# Reading an antibody interface on uL24c

The surface this antibody Fv covers on large ribosomal subunit protein uL24c, from the PX clade, consists of strands and adjoining loops, where hydrophobic side chains lie among acidic and basic ones. All structures and binding effects here are computed, and none has been tested experimentally.

Target: MEKKRRLKKGDEVKIISGAYKGEFGIIKKVLTKSNKIIVNSINIKVKHIKPSRISQTGNIKRFEFPIHISNVSLRKGVENS

Starting design: VH: QVQLVQSGAEVKKPGSSVKVSCKASGGTYDDLSISWVRQAPGQGLEWMGWILASVDKTNYAQKFQGRVIITADESSNTAYMELNSLKSEDTAVYYCAKPTTVPGLINGRRRPIPIFIWGQGTMVTVSS VL: DIVLTQTPLSLPVSLGDQASISCRSSQSLLDDYGDTYLHWYLQKPGQSPKLLIYKVSNRLSGVPDRFSGSGSGTDFTLKISRVEAEDLGVYFCSQRLGAYRLTFGAGTKLELK

H: and L: mark the binder's heavy and light chains, and unprefixed residues are the target's. Numbering is sequential along each chain. Heavy positions 28–33 lie in CDR-H1, 50–59 in CDR-H2 and 99–114 in CDR-H3; light positions 30–37 lie in CDR-L1 and 96–101 in CDR-L3.

Each mutant is made from and compared with the template, the best design so far. The template changes only where stated.

## K14, K28 and the N40 loop

H:S54 grazes K9 and K28, H:T101 has no steady contact, and L:D35 forms a salt bridge with K14. How does H:S54N/H:T101G/L:D35E change predicted affinity?

Result: It probably lowers it greatly. No reliable pose emerges, so contacts cannot explain the loss, though glycine may loosen CDR-H3.

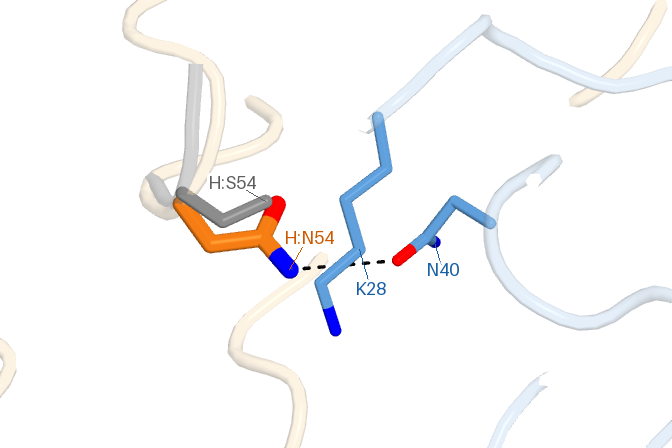
H:S54N near K28 and N40, with the old side chain gray, the new one orange and target residues blue. Dashes in these pictures mark polar contacts in a single prediction; the text follows the consensus of the predictions, so the two can differ.

H:Y29 hydrogen-bonds to N40, E64 and the S41 backbone, while H:D31 pairs with K28 and bonds to N40. Does H:Y29K/H:D31Y/L:D35G, which also changes K14's partner, improve binding?

Result: No, predicted binding declines sharply, and the pose is uncertain. Removing acids and adding a lysine probably suits this lysine-rich surface poorly.

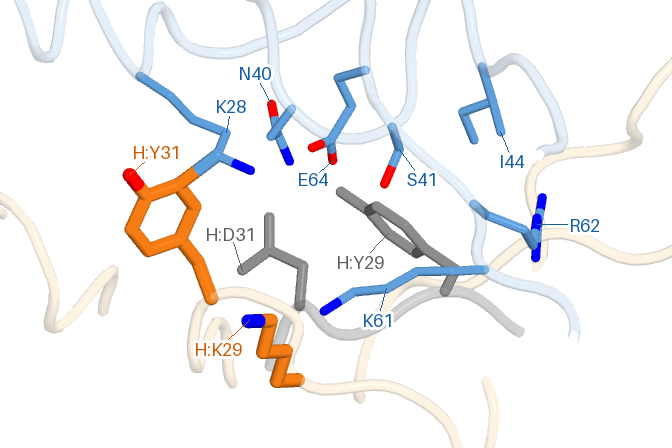
H:D31Y and H:Y29K with K28, N40, S41, R62 and E64.

H:S33 only brushes N40, and H:S54 is similarly peripheral. What is the likely effect of H:Y29K/H:S33T/H:S54L, which also replaces the tyrosine bonded to E64?

Result: A loss in binding is expected. H:T33 bonds to N40 and H:L54 rests against K28, but the pose shifts and H:K29 finds no steady partner. The gains apparently cannot replace the tyrosine's network.

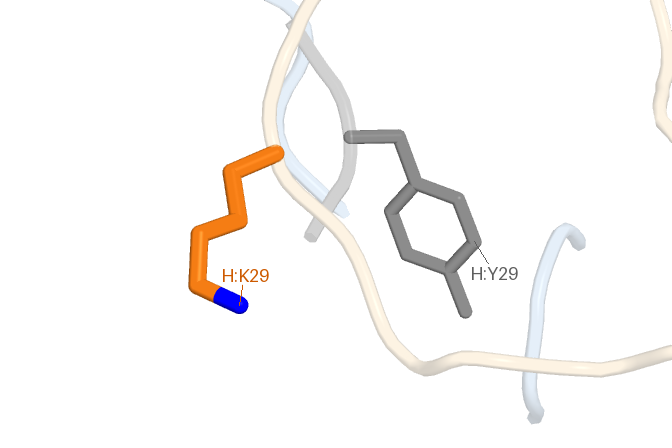
H:Y29K with the old binder laid onto the new pose, and no target residue close enough to draw.

## E23, R75 and the heavy-chain loops

H:P99 has no steady contact, L:Y33 lies against K14, I16 and S73, and L:L97 bonds to R75 through its backbone. With H:P99R/L:Y33A/L:L97N, is binding predicted to drop?

Result: No, it is predicted to rise, and this mutant becomes the template. H:R99 forms a salt bridge with E23 and bonds to the F24 backbone, while L:N97 bonds to R75. These polar contacts plausibly outweigh the packing that L:A33 gives up.

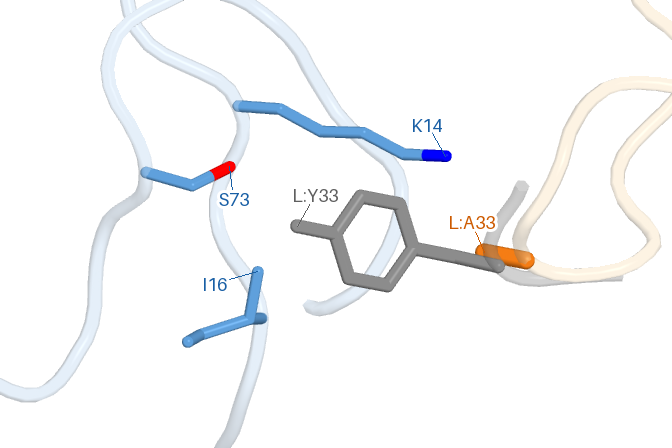
L:Y33A beside K14, I16 and S73.

Besides its hydrogen bonds, H:Y29 packs against I44, R62 and E64. H:T101 grazes S41, and L:G98 grazes E12, F24 and R75. How does H:Y29F/H:T101R/L:G98K change predicted affinity?

Result: It probably lowers it steeply, and no dependable pose is found. Phenylalanine lacks the hydrogen-bonding hydroxyl, and the long basic side chains may crowd the interface.

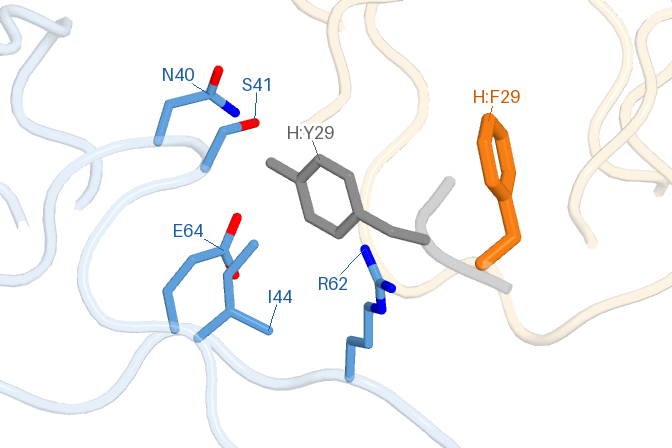
H:Y29F among N40, S41, I44, R62 and E64.

H:D31 engages K28 and N40 but sits near the like-charged E64. H:R111 skims A19, and L:N97 bonds to R75. Does H:D31S/H:R111Y/L:N97D improve binding?

Result: No, modeled binding is far weaker, with no trustworthy pose. Serine would relieve repulsion from E64, but giving up the K28 salt bridge may cost more.

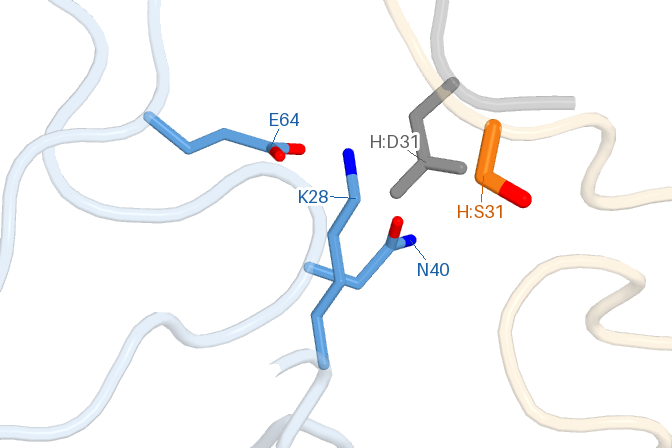
H:D31S with K28, N40 and E64.

H:L52 packs against I26 and N40, H:N59 against E79, and H:R99 pairs with E23. What is the likely effect of H:L52I/H:N59A/H:R99I?

Result: Binding is predicted to weaken. H:I52 keeps only I26, the other new residues have no steady partners, and H:Y29 loses bonds to S41 and E64. The missing E23 salt bridge is a plausible contributor.

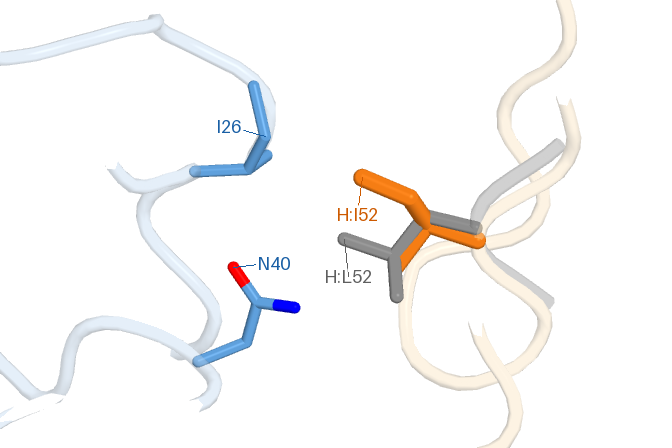
H:L52I beside I26 and N40.

## Around the I26 strand

H:N59 touches E79, whereas H:P103 and H:R110 make no lasting contact. With H:N59A/H:P103M/H:R110F, is binding predicted to drop?

Result: No, it is predicted to rise, making this the template. None of the new side chains holds the target steadily, so the gain may be indirect. H:K57 gains packing on I26 and L:A99 on E12 and G25, although L:Y100 loses its bond to N40.

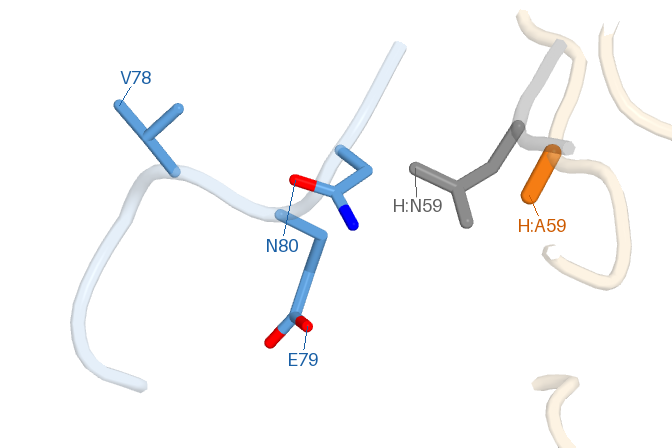
H:N59A near V78, E79 and N80.

L:D31 pairs with K14, and L:R101 brushes N80. L:A99 lies against F24, G25 and I26 and bonds to E12 through its backbone. How does L:D31Q/L:A99Y/L:R101N change predicted affinity?

Result: It probably lowers it. L:Y99 keeps those contacts and reaches N40, but L:Q31 gives up the salt bridge and H:T28 loses its hold on I60 and R62. The larger ring may displace the binder slightly.

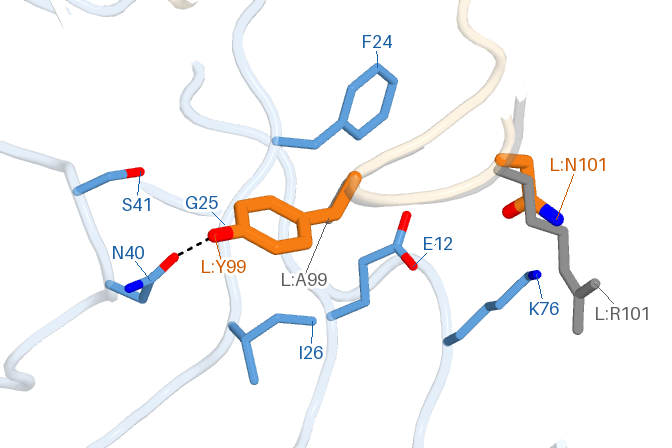
L:A99Y and L:R101N with E12, F24, G25, I26, N40 and K76.

H:D30 has no steady partner, H:L52 covers I26 and N40, and L:G98 sits loosely by E12, F24 and R75. Does H:D30L/H:L52I/L:G98L improve binding?

Result: No, predicted binding declines greatly. H:L30 packs against I44, R62, F63 and E64, but H:T28 loses I60 and R62, H:I52 loses N40, and L:L98 adds little. The new packing may come at the expense of a better backbone fit.

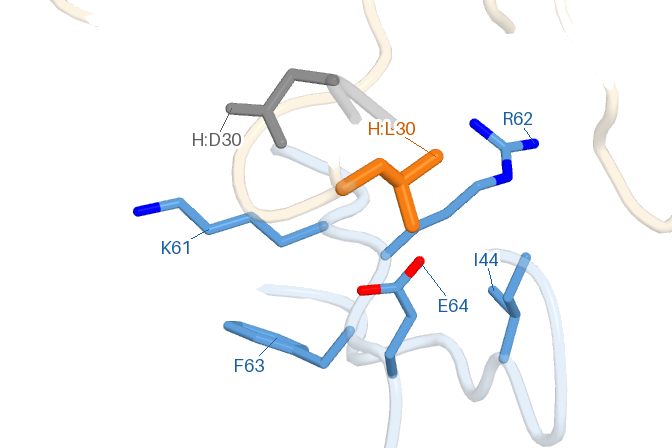
H:D30L against I44, R62, F63 and E64.

H:T100 and L:L30 have no steady contacts, while L:Y37 packs against G22 and F24 and bonds to the G22 backbone. What is the likely effect of H:T100L/L:L30V/L:Y37N?

Result: A gain in binding is expected, and this mutant becomes the template. None of the new residues makes steady contact, but H:T101 now packs against S41 and I44, and H:M103 against Y20. CDR-H3 seems to settle more closely onto the target.

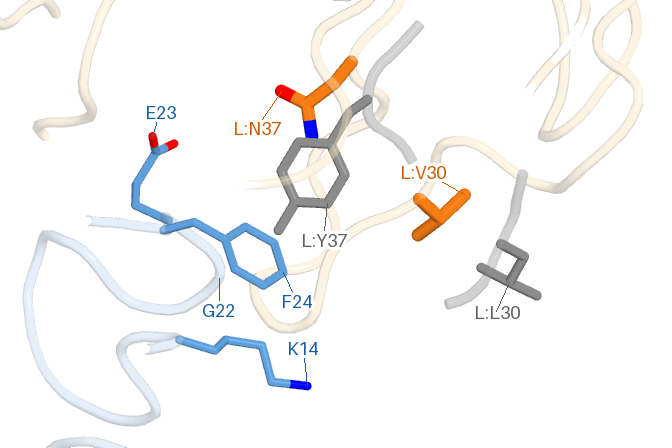
L:Y37N and L:L30V near K14, G22, E23 and F24.

L:D32 now pairs with K14, L:A33 touches K21, and L:A99 still bonds to E12. With L:D32Q/L:A33Q/L:A99L, is binding predicted to drop?

Result: Yes, a large drop is predicted. L:Q33 bonds to the K21 backbone, but the K14 salt bridge and E12 bond vanish, and H:Y29 and H:D31 lose their bonds to N40. Lost charge and extra bulk may both matter.

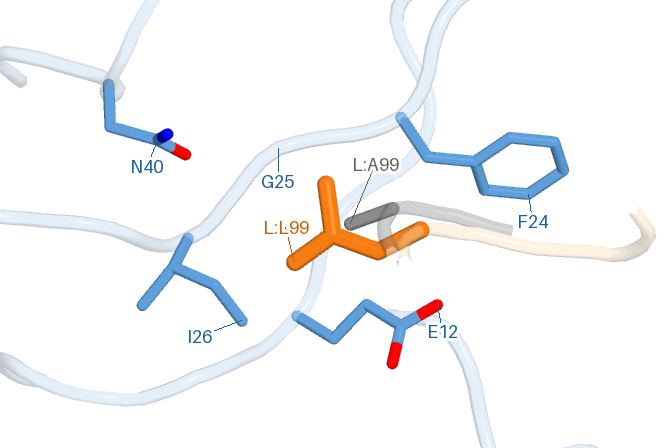
L:A99L with E12, F24, G25, I26 and N40.

## Y20 and the I60–E64 stretch

H:D31 pairs with K28, H:P112 rests on Y20 and E23, and L:R101 has no steady partner. How does H:D31R/H:P112I/L:R101T change predicted affinity?

Result: It probably lowers it. H:I112 preserves the packing, but H:R31 makes no steady contact. The pose shifts, H:D30 takes over K28, and H:T28 loses its backbone bond to R62. K28 appears to favor an acidic partner.

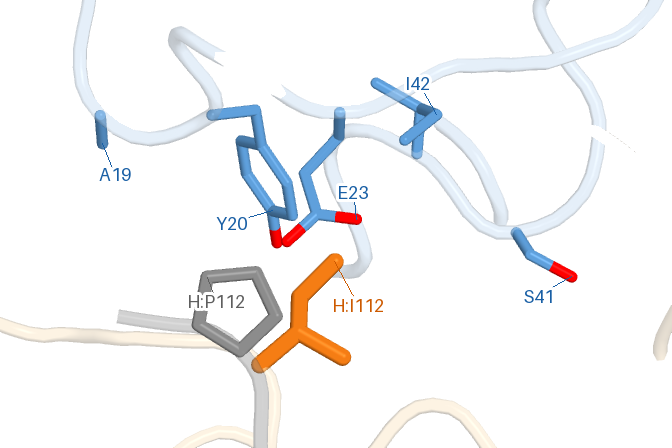
H:P112I near A19, Y20 and E23.

H:M103 packs against Y20, H:G104 has no steady contact, and L:N97 bonds to R75. Does H:M103E/H:G104E/L:N97L improve binding?

Result: No, predicted binding declines. H:E103 bonds to Y20, but L:L97 only grazes R75, and H:R111 loses its links to A19, K21 and E23. The adjacent glutamates may reshape CDR-H3 or distract that arginine.

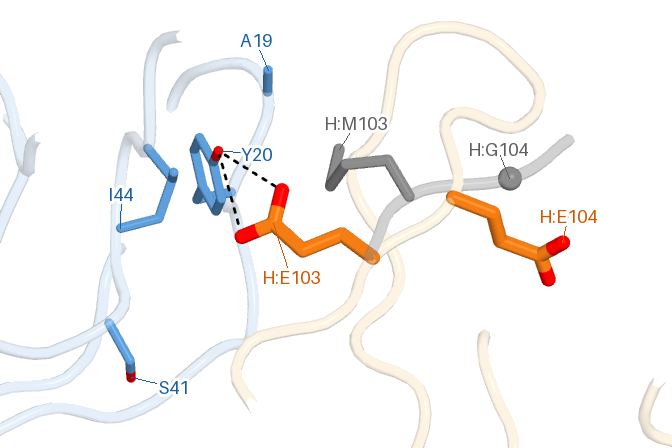
H:M103E and H:G104E near A19, Y20, S41 and I44.

H:T28 packs against I60 and R62 and bonds backbone to backbone with R62. L:G98 skims E12, and L:Y100 covers I26. What is the likely effect of H:T28R/L:G98E/L:Y100F?

Result: A large loss in binding is expected. The pose shifts, H:R28 moves to N59, L:F100 leaves I26, and L:E98 lies near E12. Placing like charges by both E12 and the K61–R62 segment probably hurts.

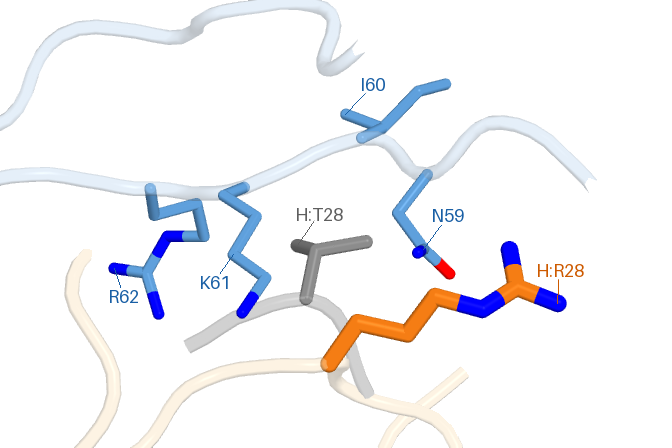
H:T28R with N59, I60, K61 and R62.

H:D30 now pairs with K61, H:S54 grazes K9 and K28, and L:N97 bonds to R75. With H:D30P/H:S54T/L:N97D, is binding predicted to drop?

Result: No, it is predicted to stay about level, and the template stands. H:P30 packs against R62, H:T54 remains peripheral, and L:D97 forms a salt bridge with R75. These contacts may offset the loss of the K61 pairing and H:Y29's hydrogen bonds.

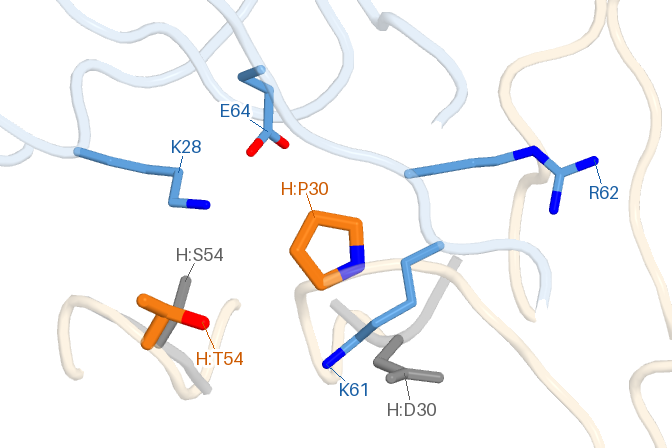
H:D30P and H:S54T with K28, K61, R62 and E64.

H:Y29 spans N40, S41, I44, R62 and E64, H:R99 pairs with E23, and L:A33 touches K21. How does H:Y29N/H:R99Y/L:A33E change predicted affinity?

Result: It probably lowers it. L:E33 gains a salt bridge with K21, but H:N29 only brushes R62 and F63. H:Y99 hydrogen-bonds to E23, which loses its salt bridges to positions H:99 and H:111. Asparagine is probably too short to replace the tyrosine.

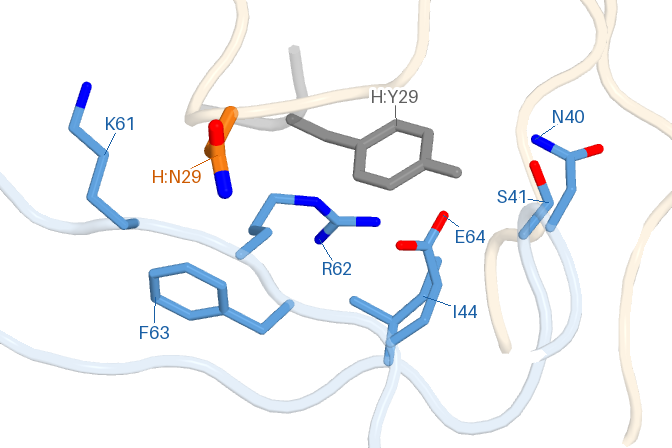
H:Y29N among N40, S41, I44, R62, F63 and E64.

H:D30 pairs with K61, H:L52 packs against I26 and N40, and L:D32 pairs with K14. Does H:D30E/H:L52V/L:D32K improve binding?

Result: No, modeled binding declines sharply. H:V52 keeps its contacts, but both salt bridges disappear and the pose shifts. L:K32 is probably repelled by K14 and K21.

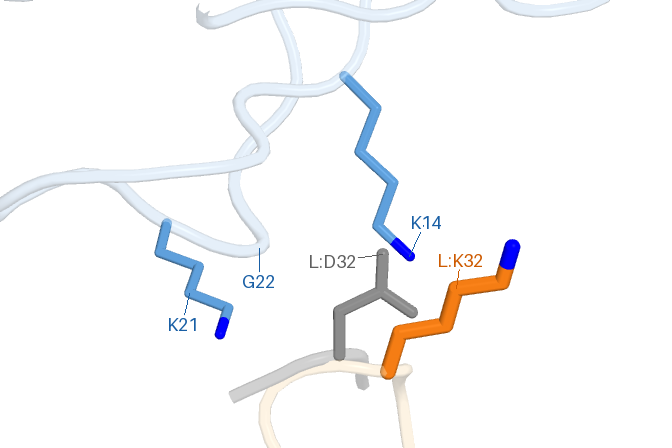
L:D32K beside K14, K21 and G22.

## What uL24c wants from a binder

The best design carries H:N59A/H:P99R/H:T100L/H:P103M/H:R110F and L:L30V/L:Y33A/L:Y37N/L:L97N. It has a confidently modeled interface and is predicted to bind far better than the start.

Final design: VH: QVQLVQSGAEVKKPGSSVKVSCKASGGTYDDLSISWVRQAPGQGLEWMGWILASVDKTAYAQKFQGRVIITADESSNTAYMELNSLKSEDTAVYYCAKRLTVMGLINGRFRPIPIFIWGQGTMVTVSS VL: DIVLTQTPLSLPVSLGDQASISCRSSQSLVDDAGDTNLHWYLQKPGQSPKLLIYKVSNRLSGVPDRFSGSGSGTDFTLKISRVEAEDLGVYFCSQRNGAYRLTFGAGTKLELK

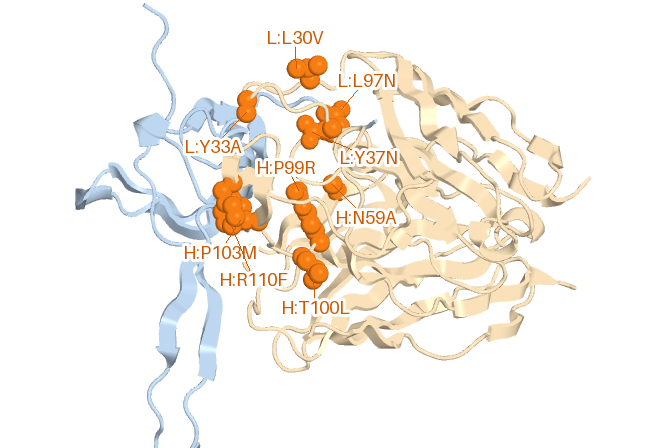
The final complex, with the target pale blue, the binder pale orange and side chains that differ from the start as orange spheres.

Because substitutions always came in groups, preferences at single positions are inferences. In CDR-H1, the predictions favor threonine at H:28 against I60 and R62, tyrosine at H:29 reaching N40 and E64, and aspartate at H:31 facing K28. They favor an acid near K14, supplied by L:D32, and arginines at H:99 and H:111 around E23. R75 appears to suit asparagine or aspartate at L:97.

Between these polar contacts, H:W50, H:L52 and L:Y100 cover I26, while H:M103 and H:P112 cover Y20. Small residues, L:G98 and L:A99, are favored beside E12 and F24.

The predictions argue against enlarging those small residues, replacing H:Y29, or putting basic side chains opposite K14, K28 or R62. They also caution against valuing a new contact in isolation, since it can cost established contacts elsewhere.